# Recognition of a bacterial globin by a helical minibinder

The target is a globin from Rhodanobacteraceae, possibly a single domain of it: MNLSPQDKELLRRIDEVLHYRWDPIGVAGVPQASDEYESYVPQVFQLLKGTVDGKDVADYLNWLGTEHIGMGSDPSRDAEVVEALLRWRNHLLE

The starting binder is a 73-residue miniprotein: QLSPKQRRLLEAFKEAKRAREIVHALRRVGLSREELDGLKEAAARQAGRERRRGSPSKALDFAATVLKKYRAQ

The two are predicted to dock like this:
């Protein structure tokens, strides 16, 4: 499976957005946690490439923050993150 | 100052490699709001004492950071 340079860049930007803007645990700027959300990047990438309006991505982020990680729900943060991710996708892939 | 439950959690936090492991331990034990508030204060105080002694604990600093954001469910 070959990733384009644009796909590789989008993967990096997703990781940055998850770490610095989503960050439900609040570990941005903690060196020990620089890779805390790395394992979620592939699924966010897959959903982001296929989504029309970002709803699938928002639902996944909510599930991650609540069911998987166990922090409280934050729909306004998730919506802002989805908007940022859509801007990156549109910039890099279109 | 710490209850036995709170002491066991702080010891478990020293073994955590990921922030979410700290969250999972907190949820598994199921602290009351009062117990959680006390743990947050105690973790911050202990982390502060270790820093002042010149022996900062990376695991404890990490746990204190996570606890600041954690809300009882």
């Amino acid at each position: 499976m070959n990733l384009s340079p644009q796909d590789k860049e989008l993967l990096r930007r997703i990781d940055e957005v998850l770490h610095y803007r989503w960050d439900p645990i609040g570990v941005a700027g903690v060196p020990q946690a620089s890779d805390e959300y790395e394992s979620y990047v592939p699924q966010v990438f897959q959903l982001l490439k296929g989504t029309v309006d970002g709803k699938d991505v928002a639902d996944y982020l909510n599930w991650l923050g609540t069911e998987h990680i166990g922090m409280g729900s934050d729909p306004s943060r998730d919506a802002e993150v989805v908007e940022a991710l859509l801007r990156w996708r549109n910039h890099l892939l279109e | 100052q710490l209850s036995p439950k709170q002491r066991r959690l702080l010891e478990a936090f020293k073994e955590a490699k990921r922030a979410r492991e700290i969250v999972h331990a907190l949820r598994r034990v199921g602290l009351s709001r009062e117990e959680l508030d006390g743990l947050k204060e105690a973790a911050a105080r202990q982390a502060g004492r270790e820093r002042r002694r010149g022996s900062p604990s990376k695991a404890l600093d990490f746990a204190a950071t996570v606890l600041k954001k954690y809300r009882a469910q």

The site combines a loop carrying target I25, V30, Q32 and A33, the acidic helical pair D35 and E36, and the stretch from H68 to M71, where a helix gives way to a loop. The binder approaches with helices 2 and 4 and the loop residue R18. All structures and binding changes here are computed predictions, not observations.

Each mutant is compared with the parent sequence, the best design up to that point.

## V29A

With V29A, predicted affinity stays about level. Binder position 29, in helix 2, makes no steady target contact as valine or alanine, so the smaller side chain apparently costs nothing. The parent sequence stands.

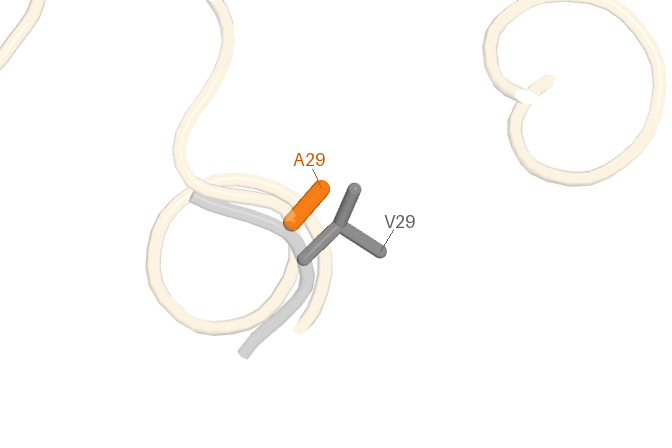
V29A, with no target residue near enough to draw; close-ups show the old side chain gray, the new one orange and target residues blue. Here and below, any dashes link polar atoms that lie close in one sampled model; the discussion ignores those that don't recur across predictions.

## R18H, R20V and H24P

Modelled with the target, the R18H, R20V, H24P mutant seems a far weaker binder and is dropped. In the parent sequence, R18 forms a salt bridge with target D35, R20 forms one with E36, and H24 hydrogen-bonds to the H68 backbone. The mutant has no reliable pose. Lost charge pairing and a proline inside helix 2 are plausible causes, but cannot be separated.

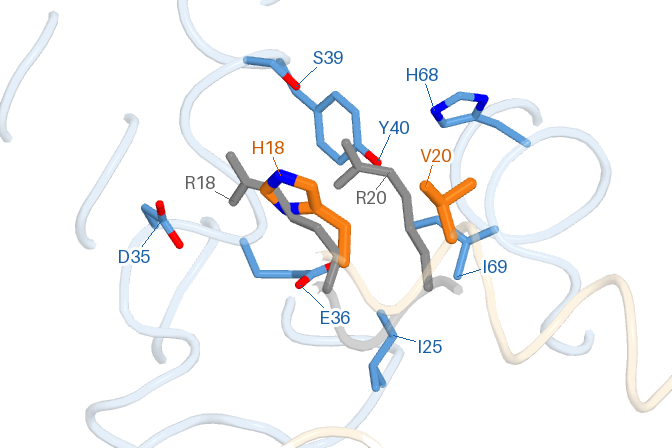
R20V and R18H, with target I25, D35, E36, S39, Y40, H68 and I69.

## R27Q

For R27Q, the prediction is essentially unchanged affinity. Glutamine at this helix 2 position lies against target G70 and hydrogen-bonds to its backbone, just as arginine does. A neutral polar group evidently suffices, though the parent sequence keeps R27.

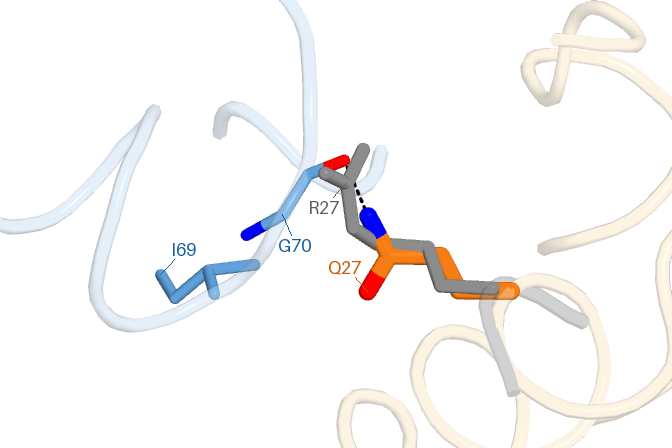
R27Q, with target I69 and G70.

## K69I

The K69I mutant is predicted to be severely impaired and is discarded. Binder K69, in helix 4, rests against target I25 and M71; with isoleucine, the complex cannot be placed with confidence. Hydrophobic neighbors might seem to invite isoleucine, but it may lack lysine's reach or its polar tip.

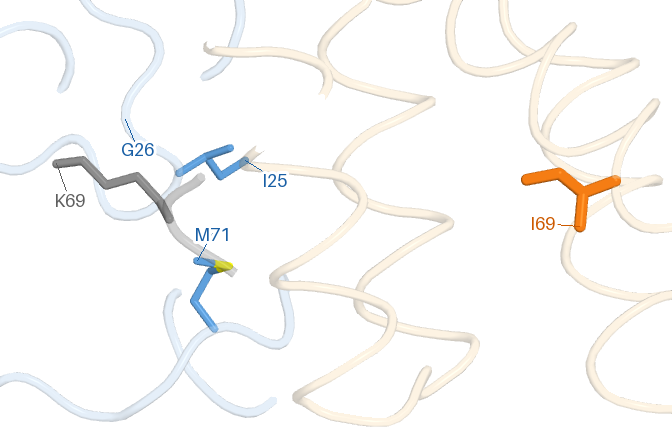
K69I laid onto the parent sequence's pose, with target I25, G26 and M71.

## R20G

Given R20G, the binder is expected to fall far short of the parent sequence, so the edit is not kept. Arginine engages target E36 through a salt bridge and backbone hydrogen bonds, whereas the glycine mutant finds no dependable pose. Glycine offers no side chain and may also loosen the start of helix 2.

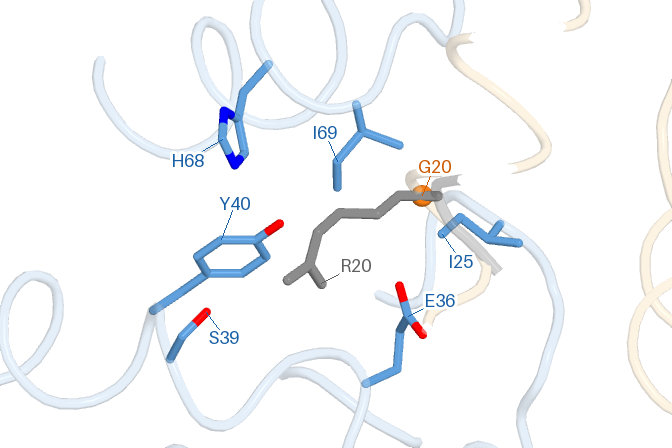
R20G, with target I25, E36, S39, Y40, H68 and I69.

## V66W

With V66W, predicted affinity falls, and valine stays. Tryptophan at this helix 4 position retains valine's contact with target I25 and adds a hydrogen bond to its backbone. Elsewhere, binder H24 gains a bond to the I69 backbone, but R20 loses its bond to the E36 backbone oxygen or nitrogen and V23 leaves G70. The bulky ring probably shifts the fit of helix 2.

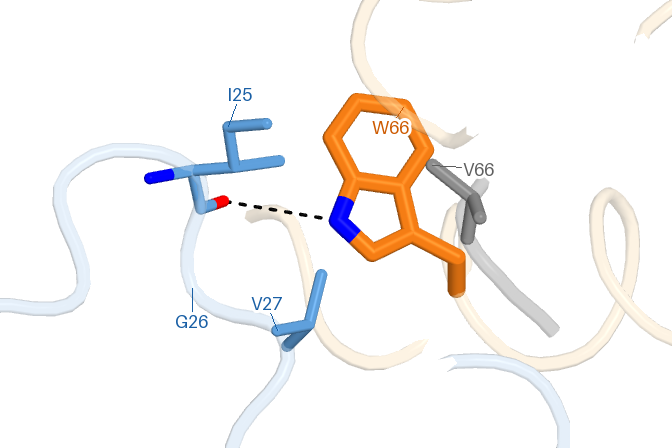
V66W, with the old binder laid onto the new pose, and target I25, G26 and V27.

## R27M

In the model, R27M seems a weaker binder and is set aside. Methionine still touches target G70 but cannot donate the hydrogen bond to its backbone. Since glutamine keeps both that bond and the predicted affinity, hydrogen bonding appears to matter more here than charge.

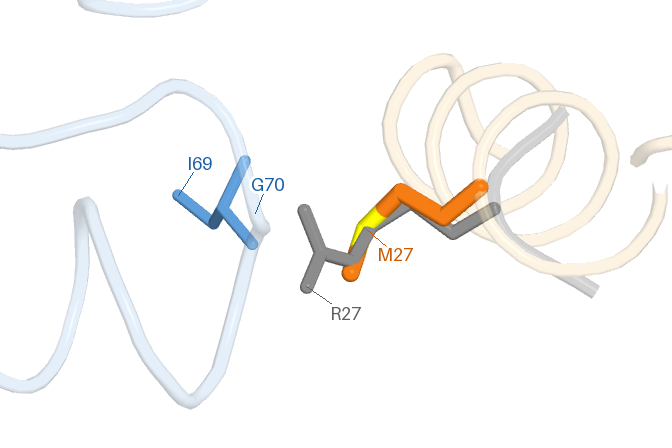
R27M, with target I69 and G70.

## R20T

For R20T, the prediction is a gain of affinity. Threonine gives up the salt bridge but hydrogen-bonds to target E36, keeps the bond from its own backbone, and nestles against I69. Binder R18 gains a bond to the E36 backbone, while Q73 reaches M71 and the G72 backbone. A compact side chain with both a hydroxyl and a methyl group seems to suit this mixed surface better than arginine or glycine. R20T enters the parent sequence.

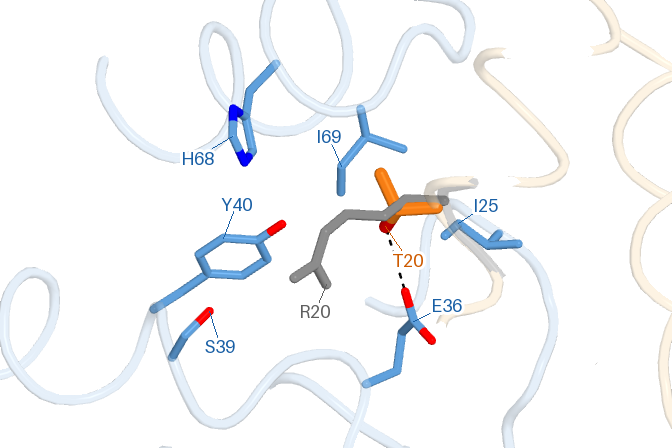
R20T, with target I25, E36, S39, Y40, H68 and I69.

## Q73L

The Q73L mutant is predicted to be impaired and is not retained. At the binder's C terminus, leucine preserves the contact with target M71 but not glutamine's hydrogen bond to the G72 backbone. Binder K58 also parts from Q32, and K69 from M71, suggesting that the cost extends along helix 4.

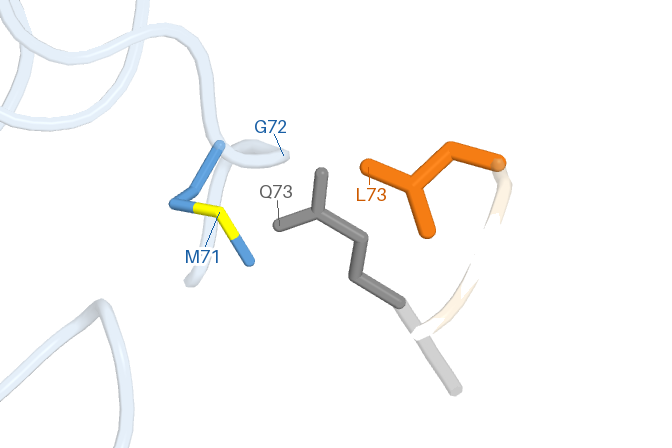
Q73L, with the old binder laid onto the new pose, and target M71 and G72.

## R27M, F62Y and T65L

Given R27M, F62Y and T65L, binding is expected to fall well below that of the parent sequence, which stands. M27 again lacks the bond to target G70. In helix 4, Y62 keeps A33 but trades phenylalanine's packing against V30 and Q32 for a bond to the Q32 backbone. L65, like threonine, only grazes the target loop. Binder K69 gains a bond to the P24 backbone, but V66 leaves I25, and Q73 leaves M71 and G72. R27M was unfavorable alone; the other edits' shares are unknown.

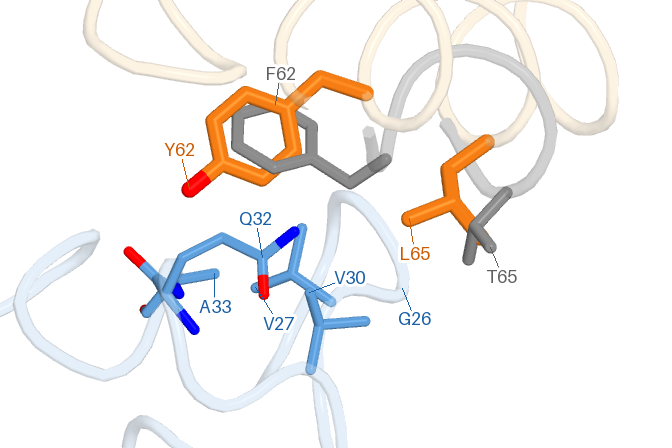
F62Y and T65L, with target G26, V27, V30, Q32 and A33.

## V66M

With V66M, predicted affinity drops sharply, and the edit is discarded. Methionine lies against target V27 and V30 instead of I25. Binder K69 loses I25 and M71, and K58 loses Q32. As with tryptophan, a side chain larger than valine seems to disturb neighboring contacts.

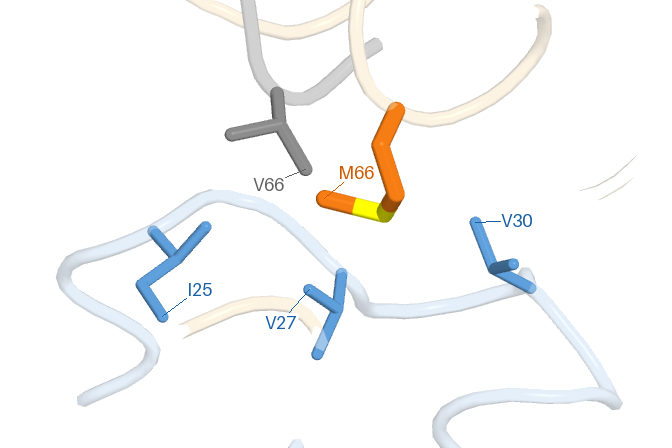
V66M, with target I25, V27 and V30.

## H24F

The modelled H24F mutant seems a much weaker binder and is rejected. Histidine hydrogen-bonds to the backbone of target H68, and with phenylalanine no credible pose emerges. A ring without polar atoms probably cannot satisfy the exposed backbone at this helix end.

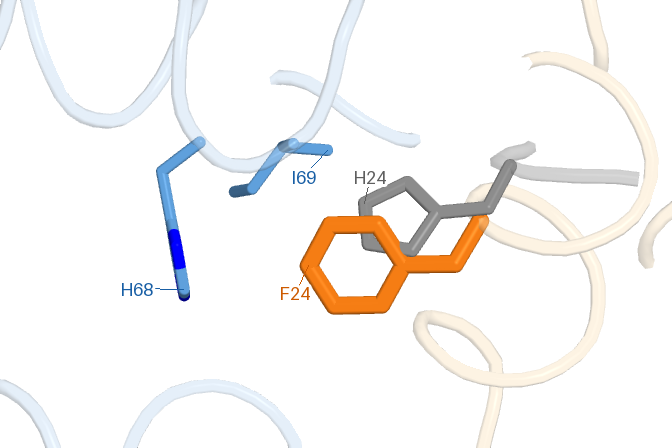
H24F, with target H68 and I69.

## D61V

For D61V, the predicted outcome is higher affinity. In helix 4, aspartate hydrogen-bonds to target Q32, while valine merely brushes V30 and Q32. Binder T65 now packs against V27 and K69 bonds to the D23 backbone, although F62 loses V30 and Q73 its bond to G72. Removing a charge beside a partly hydrophobic loop may let the helix settle more favorably. D61V joins R20T in the parent sequence.

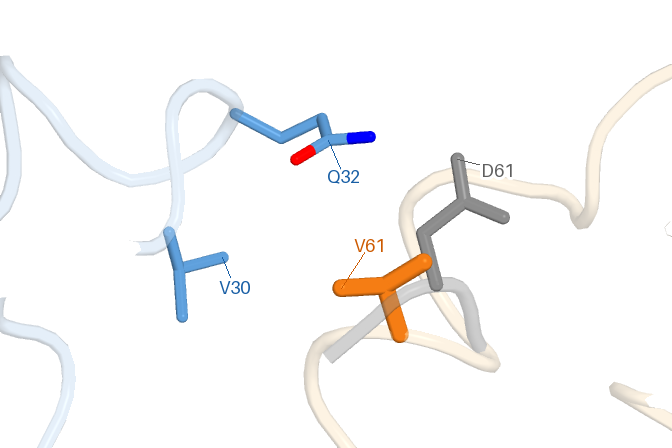
D61V, with target V30 and Q32.

## K58F

The K58F mutant is predicted to bind less well, so lysine remains. Both side chains lie against target Q32 from helix 4, and the contacts do not explain the decline.

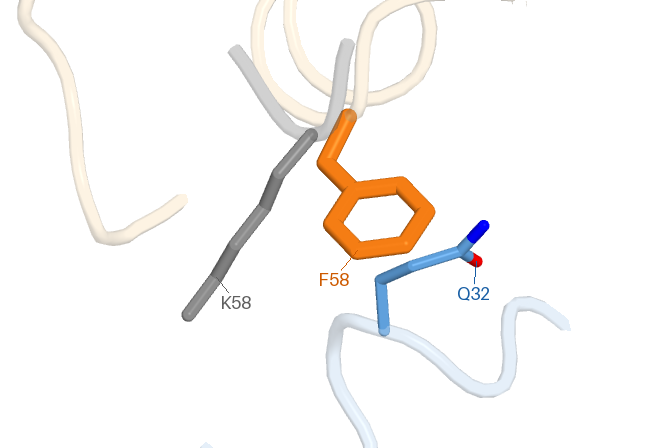
K58F, with target Q32.

## A19E, K58I and Y70T

Given A19E, K58I and Y70T, the mutant is expected to bind far less well and is dropped. In the parent sequence, A19 packs against target I25 and bonds through its backbone to E36, K58 meets Q32, and Y70 skims M71. The mutant has no trustworthy pose. Glutamate could crowd I25 and repel E36, but no mutant isolates that effect.

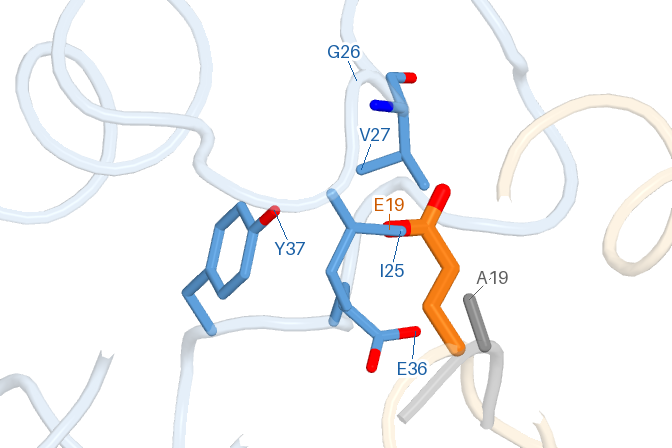
A19E laid onto the parent sequence's pose, with target I25, G26, V27, E36 and Y37.

## I22V, P56V and L60V

With I22V, P56V and L60V, predicted affinity rises, and all three edits are kept. Position 22 in helix 2 and position 60 in helix 4 have no steady target contact before or after, while loop residue 56 comes to graze target Q32. Binder V61 now packs against Q32, as K58 leaves it and V66 leaves I25. A subtle repacking of the binder may be responsible, but no single edit can be credited.

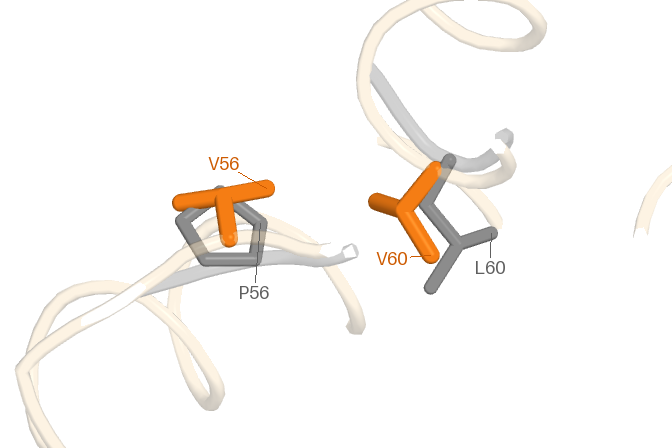
P56V and L60V, with no target residue near enough to draw.

## The resulting complex

The best design carries R20T, I22V, P56V, L60V and D61V. It has a confidently modelled interface and is predicted to bind far better than the starting binder.

Its sequence is: QLSPKQRRLLEAFKEAKRATEVVHALRRVGLSREELDGLKEAAARQAGRERRRGSVSKAVVFAATVLKKYRAQ

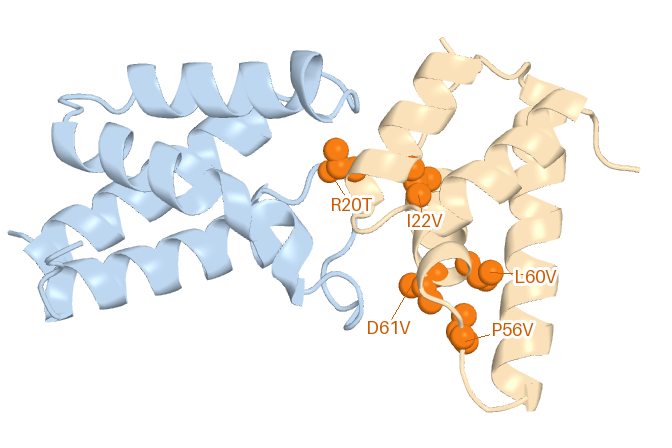
The whole final complex, target pale blue and binder pale orange, with side chains that differ from the start as orange spheres.

## What the target asks of a binder

Around helix 2, the predictions favor precise polar contacts beside small hydrophobic ones. Binder R18 pairs with target D35, A19 fits against I25, and V23 covers I25, G70 and M71, though none was tested alone. Position 20 does best with threonine, bridging E36 and I69. Positions 24 and 27 appear to need side chains that hydrogen-bond to the target backbone: histidine for H68, and arginine or glutamine for G70.

Along helix 4, they favor valine over aspartate at 61, beside target Q32. Binder F62 lies on Q32 and A33, and T65 on V27. Position 69 suits lysine, which packs against P24 and M71 and bonds to the D23 and P24 backbone.

The predictions disfavor glycine at 20, enlargement of V66, and hydrophobic replacements for H24, R27, K58, K69 or Q73. A nearby hydrophobic patch on this target is not, by itself, reason to give up a polar side chain.